Nanobody substitutions against the quinol monooxygenase YgiN

The target was the quinol monooxygenase YgiN from Stackebrandtia, possibly a single domain of the full protein. The site comprised a helical stretch, the loop following it and a neighbouring strand. All structures and binding effects described here were computed, and none was measured.

Target sequence: MIIVHAEVRLLPEHRDAGLRLLRELAERTRSGDRGCLEYRYHVDVDDPLRLVCVEVWTDEAALREHLAAPHMNDPRSRFSEYTDGSEQVRVYRAEPVRPEAITG

Starting nanobody (VHH), 118 residues: QVQLVESGGGLVQPGGSLRLSCAASGFTFSESVMNWYRQVPGQGLEWVTSILDPEFIYYADSVKGRFTVSRDNPKSTVSLQMNSLKPEDTGVYYCMARPALRPFLPHWGQGTQVTVSS

Here is the predicted structure of the unmutated complex.
Amino acid sequence: MIIVHAEVRLLPEHRDAGLRLLRELAERTRSGDRGCLEYRYHVDVDDPLRLVCVEVWTDEAALREHLAAPHMNDPRSRFSEYTDGSEQVRVYRAEPVRPEAITG
Amino acid sequence: QVQLVESGGGLVQPGGSLRLSCAASGFTFSESVMNWYRQVPGQGLEWVTSILDPEFIYYADSVKGRFTVSRDNPKSTVSLQMNSLKPEDTGVYYCMARPALRPFLPHWGQGTQVTVSS
């Protein structure tokens, strides 16, 4: 199982347009990308322009397929104009555990 | 500094072949999705193909079976072998790199002209 935290910060004057594009991206990914178990943007409580996408993929191949997919490589996307360029991505290989296995 | 330089374009008759090449520098090539796009006269950009690894290669329906994309990570190059060319393949062909882990920061080449005409 692969977990991804993809962080982005939107420019104030482009927040609405940026959020719309991120919502569309997430909906397309959840509905169409093989092995996508979770793909959801979250807003930082201390900074309403900062978002993290929490992604869960069945395996590395599913993530690689997503990254190469045409919808992730759209030449018409203006999203780079809506962000301050501070994108950061963290990737983890992980296995789910029951919370009780940690505390017990 | 990031640079992508396309080469190999030219004039060819219908049914002919061309091999395009894109030389890359200034970024981690092996971690990028490499793409070919074309600007057809009077139309917007059209996606042609994407490659991340040998297992993850995608083609537009209009070129599938005629075009083959490949990459050489040690040499930081991506190539497009175009066979059975048609007049509708005419356009400016662009190499585009999208860092796989920073998908919102694409890098574009300057383009190479392909003209298919009798």

Numbering is sequential along each chain and follows no antibody scheme. Substitutions were always in the binder. Each candidate was built on the best design so far, called the template, and compared with it.

The first candidate, F56H with R102G, won on predicted affinity. In CDR2, F56 had lain against target A61, R64 and E65, and the smaller, more polar histidine kept R64 and E65. In CDR3, R102 had only grazed target E87, while glycine grazed V89. Binder L101 gained target L67 and V91, although V33 and R98 lost some packing. Histidine may suit its charged neighbours and glycine may let the loop settle, but neither was tested alone. This became the template.

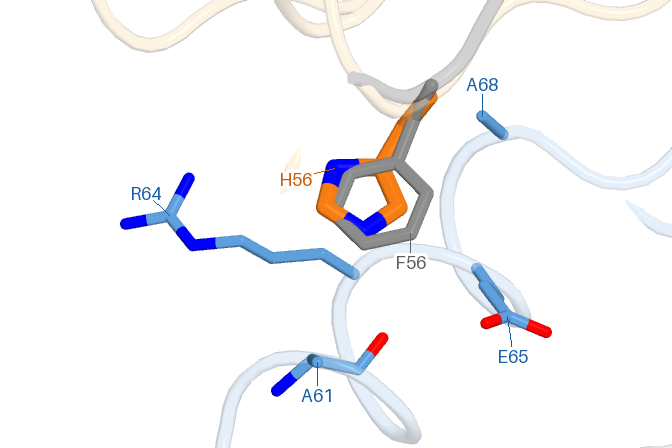
F56H beside target A61, R64, E65 and A68, with the old side chain in gray, the new one in orange and target residues in blue. Dashes in these pictures mark polar contacts in a single prediction; some don't hold up in repeat predictions, and the text doesn't count them.

With N35A and R98K, predicted affinity decreased sharply. N35 in CDR1 had rested on target N73, while R98 in CDR3 had hydrogen-bonded to N73 and the backbone of L67 and M72. The variant could not be placed reliably. Alanine has no polar group and lysine lacks arginine's spread of hydrogen-bond donors, so either could have been responsible.

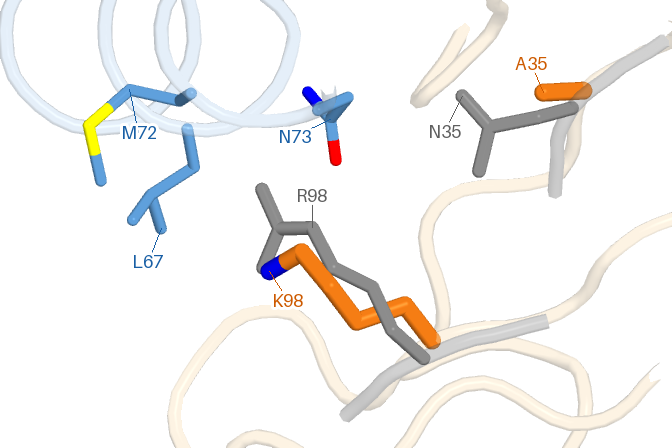
R98K and N35A with target L67, M72 and N73.

Given Y58R and P103K, modelled binding dropped. Y58 in CDR2 had covered target A68, A69 and P70, whereas arginine found no lasting partner. P103 in CDR3 had lain against target E87, and lysine only brushed V89. The binder also sat differently, so the loss could not be traced to one position.

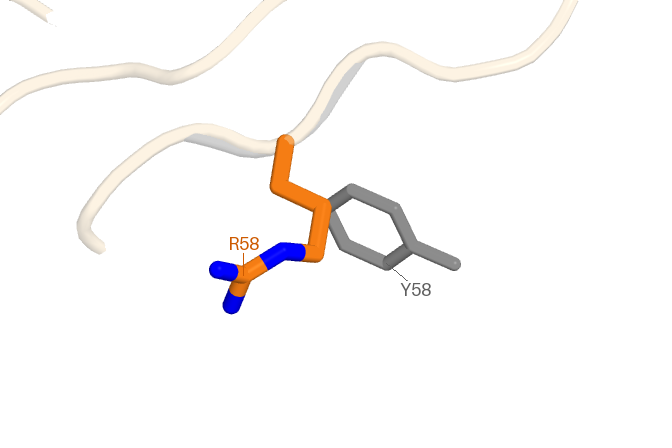
Y58R, with the old binder laid onto the new pose and no target residue close enough to draw.

The L101V variant had much lower predicted affinity than the template. L101 had reached from CDR3 to a hydrophobic patch of target L67, V89 and V91, and with valine no dependable pose emerged. Valine is also nonpolar, but it is shorter and branches nearer the backbone, which suggested that reach and shape mattered here.

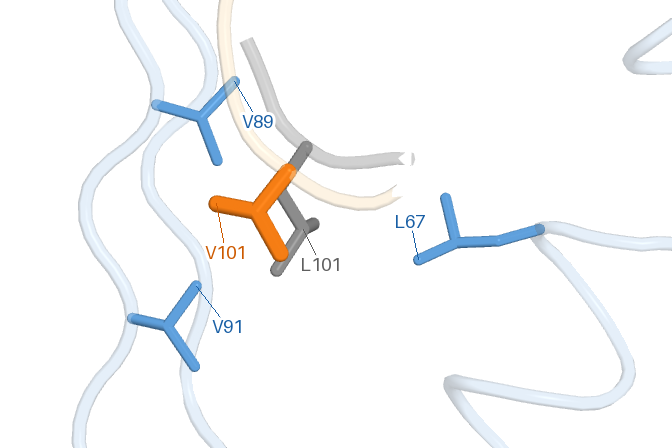
L101V with target L67, V89 and V91.

In the presence of N35D, computed binding appeared greatly diminished. The contact between binder N35 and target N73 gave way to an uncertain placement of the whole nanobody. Aspartate is about the same size as asparagine, but it replaces a hydrogen-bond donor with a negative charge, which was probably hard to accommodate in the interface.

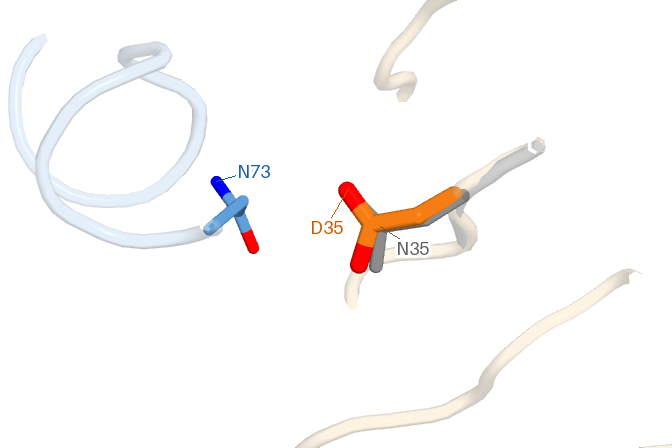
N35D with target N73, the variant laid onto the earlier design's pose.

The V33I and D53N candidate lost on predicted affinity. In CDR1, isoleucine settled against target L67, which valine had only skimmed. In CDR2, however, the salt bridge from D53 to target R64 dwindled to a faint touch with neutral asparagine. Binder N35, W47 and L101 also lost contacts. The missing charge pair was a plausible cause, though it was not isolated.

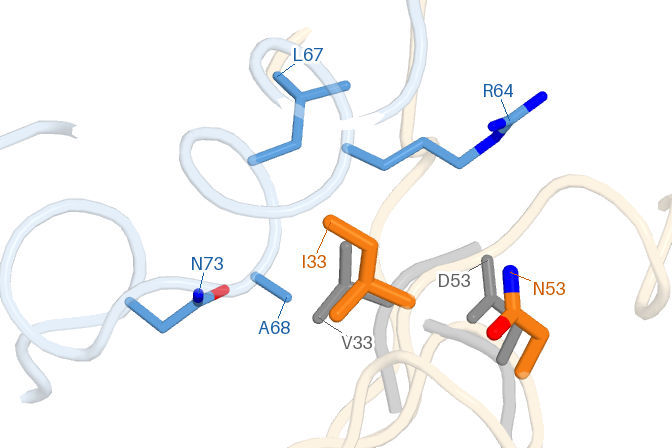
V33I and D53N with target R64, L67, A68 and N73.

With R98N alone, expected affinity decreased steeply. Arginine had bonded to target N73 and the backbone of L67 and M72, and the asparagine variant had no well-defined position on the target. Asparagine can donate hydrogen bonds, but it was probably too short to span these partners.

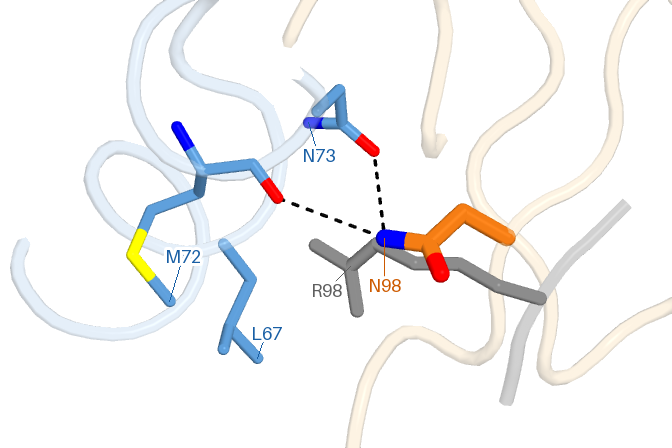
R98N with target L67, M72 and N73.

Modelled binding, given L52Y and R98K, fell a long way. L52 in CDR2 had leaned on target R64, and R98 had supplied the hydrogen bonds around N73. No reliable complex was obtained. Tyrosine may have crowded R64, but this was also another failure involving R98K, hinting that positive charge alone could not replace arginine.

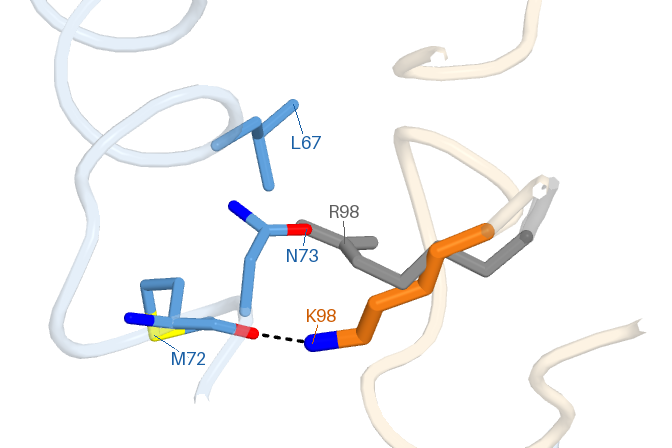
R98K with target L67, M72 and N73.

For A100M with L101F, predicted affinity was far lower. In CDR3, A100 had just reached target L67, while L101 had covered L67, V89 and V91. With both enlarged, the pose became uncertain. Together with L101V, this suggested that the patch needed a particular fit, although the methionine could also have caused the loss.

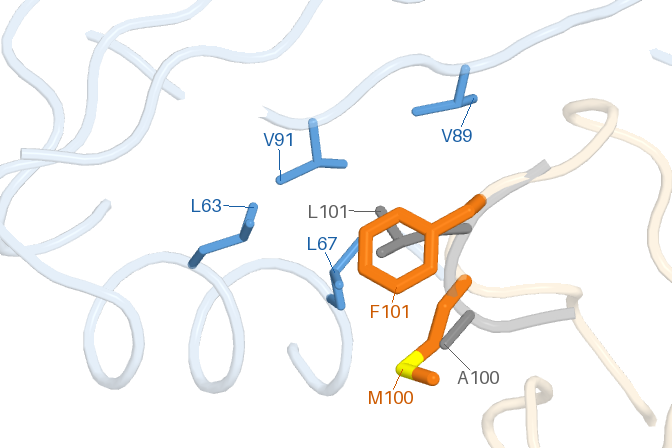
L101F and A100M with target L63, L67, V89 and V91.

With D53Y and F104M present, computed binding appeared diminished. D53 had paired with target R64, and F104 in CDR3 had rested on target F79. Tyrosine removed the charge and methionine removed the aromatic ring. The variant's placement was too uncertain to show what either new side chain did.

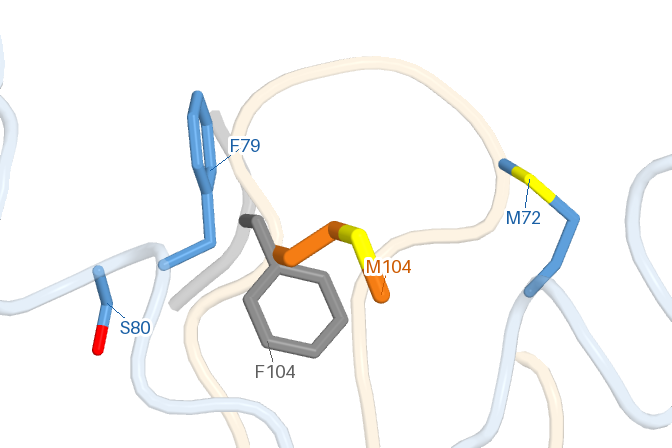
F104M with target M72, F79 and S80.

The L52W and Y58Q variant lost heavily on predicted affinity. These CDR2 positions had contacted target R64 and the A68 to P70 stretch, respectively, and the variant gave no trustworthy pose. As with L52Y, a bulky ring at 52 may have been a poor fit, but both rings came with a second substitution.

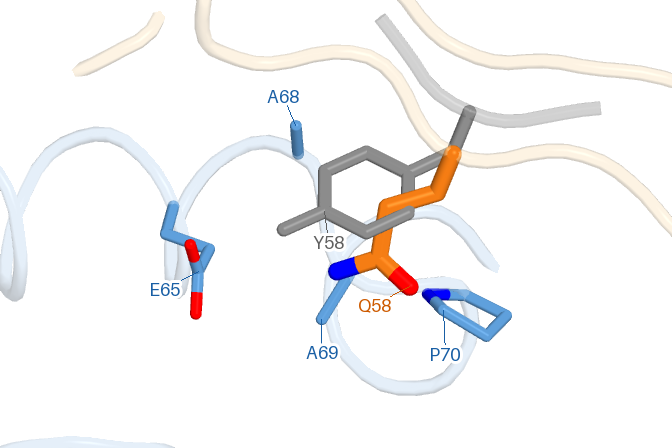
Y58Q with target E65, A68, A69 and P70.

With F104Q, expected affinity decreased greatly. Binder F104 had met target F79 in a contact between aromatic side chains, and with glutamine the binder could not be positioned with confidence. This single substitution suggested that a polar amide was a poor replacement for the large hydrophobic ring.

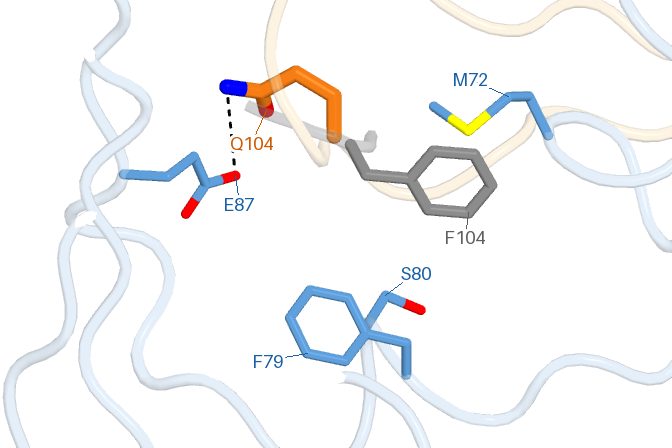
F104Q with target M72, F79, S80 and E87.

Given Y58K and P99R, modelled binding rose. Lysine kept only target A68 of the tyrosine's partners, and position 99 in CDR3 had no persistent target contact before or after. Elsewhere, binder V33 and L52 gained target L67 and S50 gained A68, while W47 lost P75 and L101 lost V91. The contacts did not clearly explain the gain, or why this pair did better than the one containing Y58R. Both substitutions entered the template.

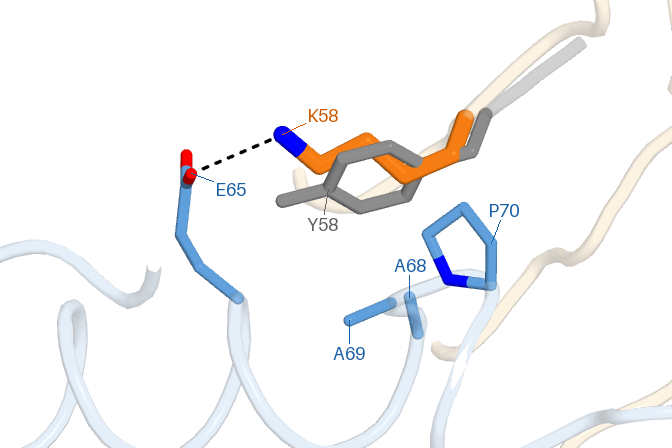
Y58K with target E65, A68, A69 and P70.

The R98M and F104H variant had lower predicted affinity than the new template. Methionine still touched target N73 but made none of arginine's hydrogen bonds. Histidine traded firm contact with target F79 for glancing contacts with M72, F79, S80 and E87. Other contacts shifted, including a new backbone hydrogen bond from binder L45 to target R76, but these apparently did not compensate.

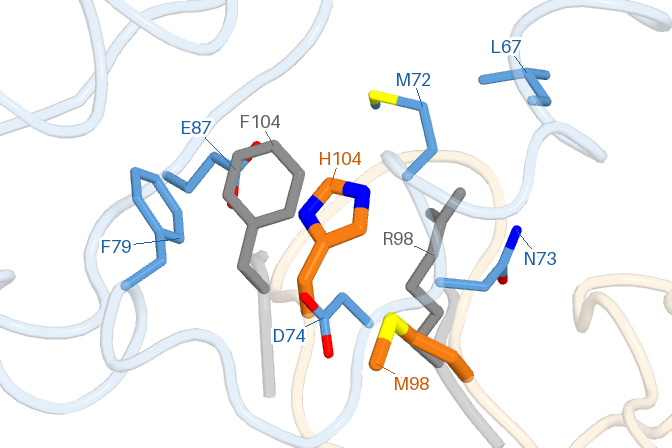
F104H and R98M with target L67, M72, N73, D74, F79 and E87.

In the presence of P106S, computed binding appeared enhanced. P106 in CDR3 had hardly reached target S80, whereas serine hydrogen-bonded to the backbone of target D74. Binder N35 and framework Y37 formed new hydrogen bonds to N73, replacing a packing contact and a bond to its backbone, respectively. M96 also gained N73, while V33 lost L67. Serine can donate hydrogen bonds and proline cannot, which probably helped the binder engage this loop. The candidate became the template.

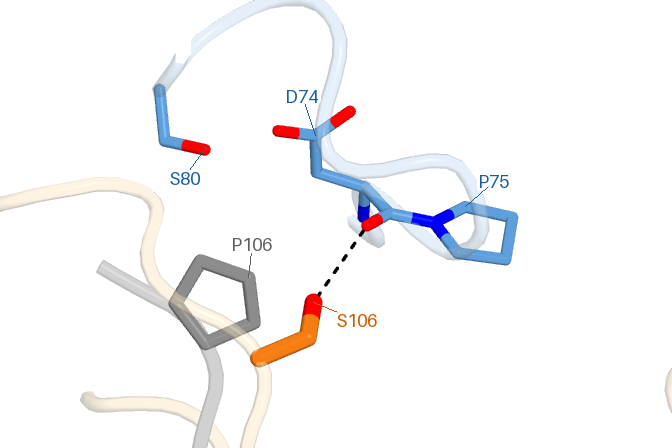
P106S with target D74, P75 and S80.

The R98S and P103L candidate lost on predicted affinity. R98 had by then been bonding to target N73 and the backbone of L67, A69 and M72, and the short serine held no stable contact. Leucine at 103 reached target V89, where proline had only grazed E87, and the pose changed. The new hydrophobic contact seemingly could not offset the lost hydrogen bonds.

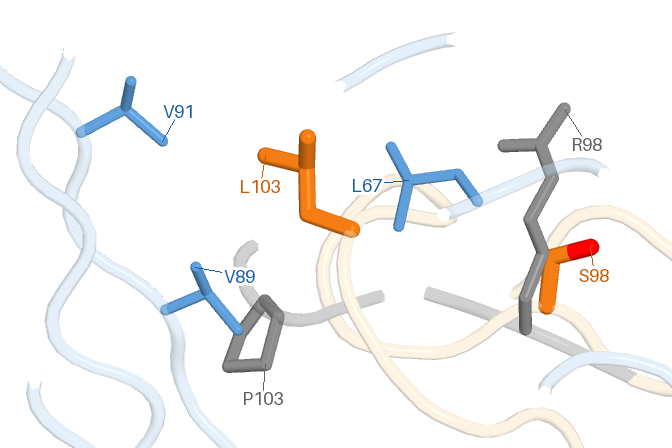
R98S and P103L with target L67, V89 and V91, the old binder laid onto the new pose.

The best design overall carried F56H, Y58K, P99R, R102G and P106S. Its predicted binding was far better than that of the start, and its interface was modelled with confidence.

Final sequence: QVQLVESGGGLVQPGGSLRLSCAASGFTFSESVMNWYRQVPGQGLEWVTSILDPEHIKYADSVKGRFTVSRDNPKSTVSLQMNSLKPEDTGVYYCMARRALGPFLSHWGQGTQVTVSS

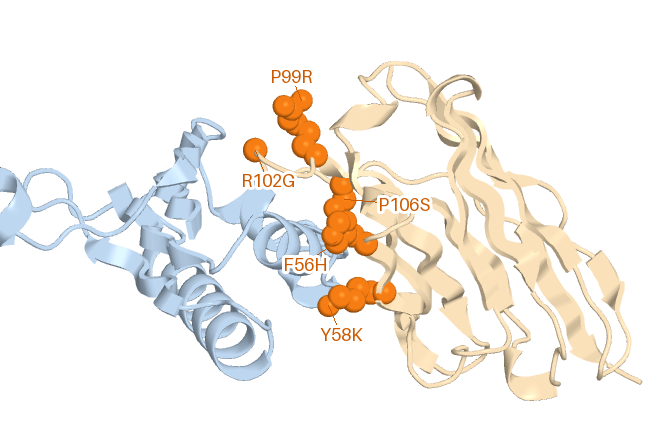
The whole final complex, with the target in pale blue, the binder in pale orange and side chains that differ from the start as orange spheres.

Overall, the predictions favored a hydrogen-bond network around target N73 and the nearby backbone. The binder supplied it with arginine at 98, a neutral amide at 35, tyrosine at 37 and serine at 106. Hydrophobic support came from leucine at 101 against target L67 and V89, and phenylalanine at 104 against M72 and F79. Framework W47 lay on target P70, and Y37 and W108 on P75. Along the target helix, the favored design had leucine at 52 and aspartate at 53 against R64, with histidine at 56 and lysine at 58 beside E65, although evidence for these came only from paired substitutions.

The predictions argued most directly against shortening R98 or L101, putting a negative charge at 35, and replacing F104 with a polar amide. Bulky rings at 52 or 101 and removal of the charge at 53 also featured only in losing candidates, with less certain blame.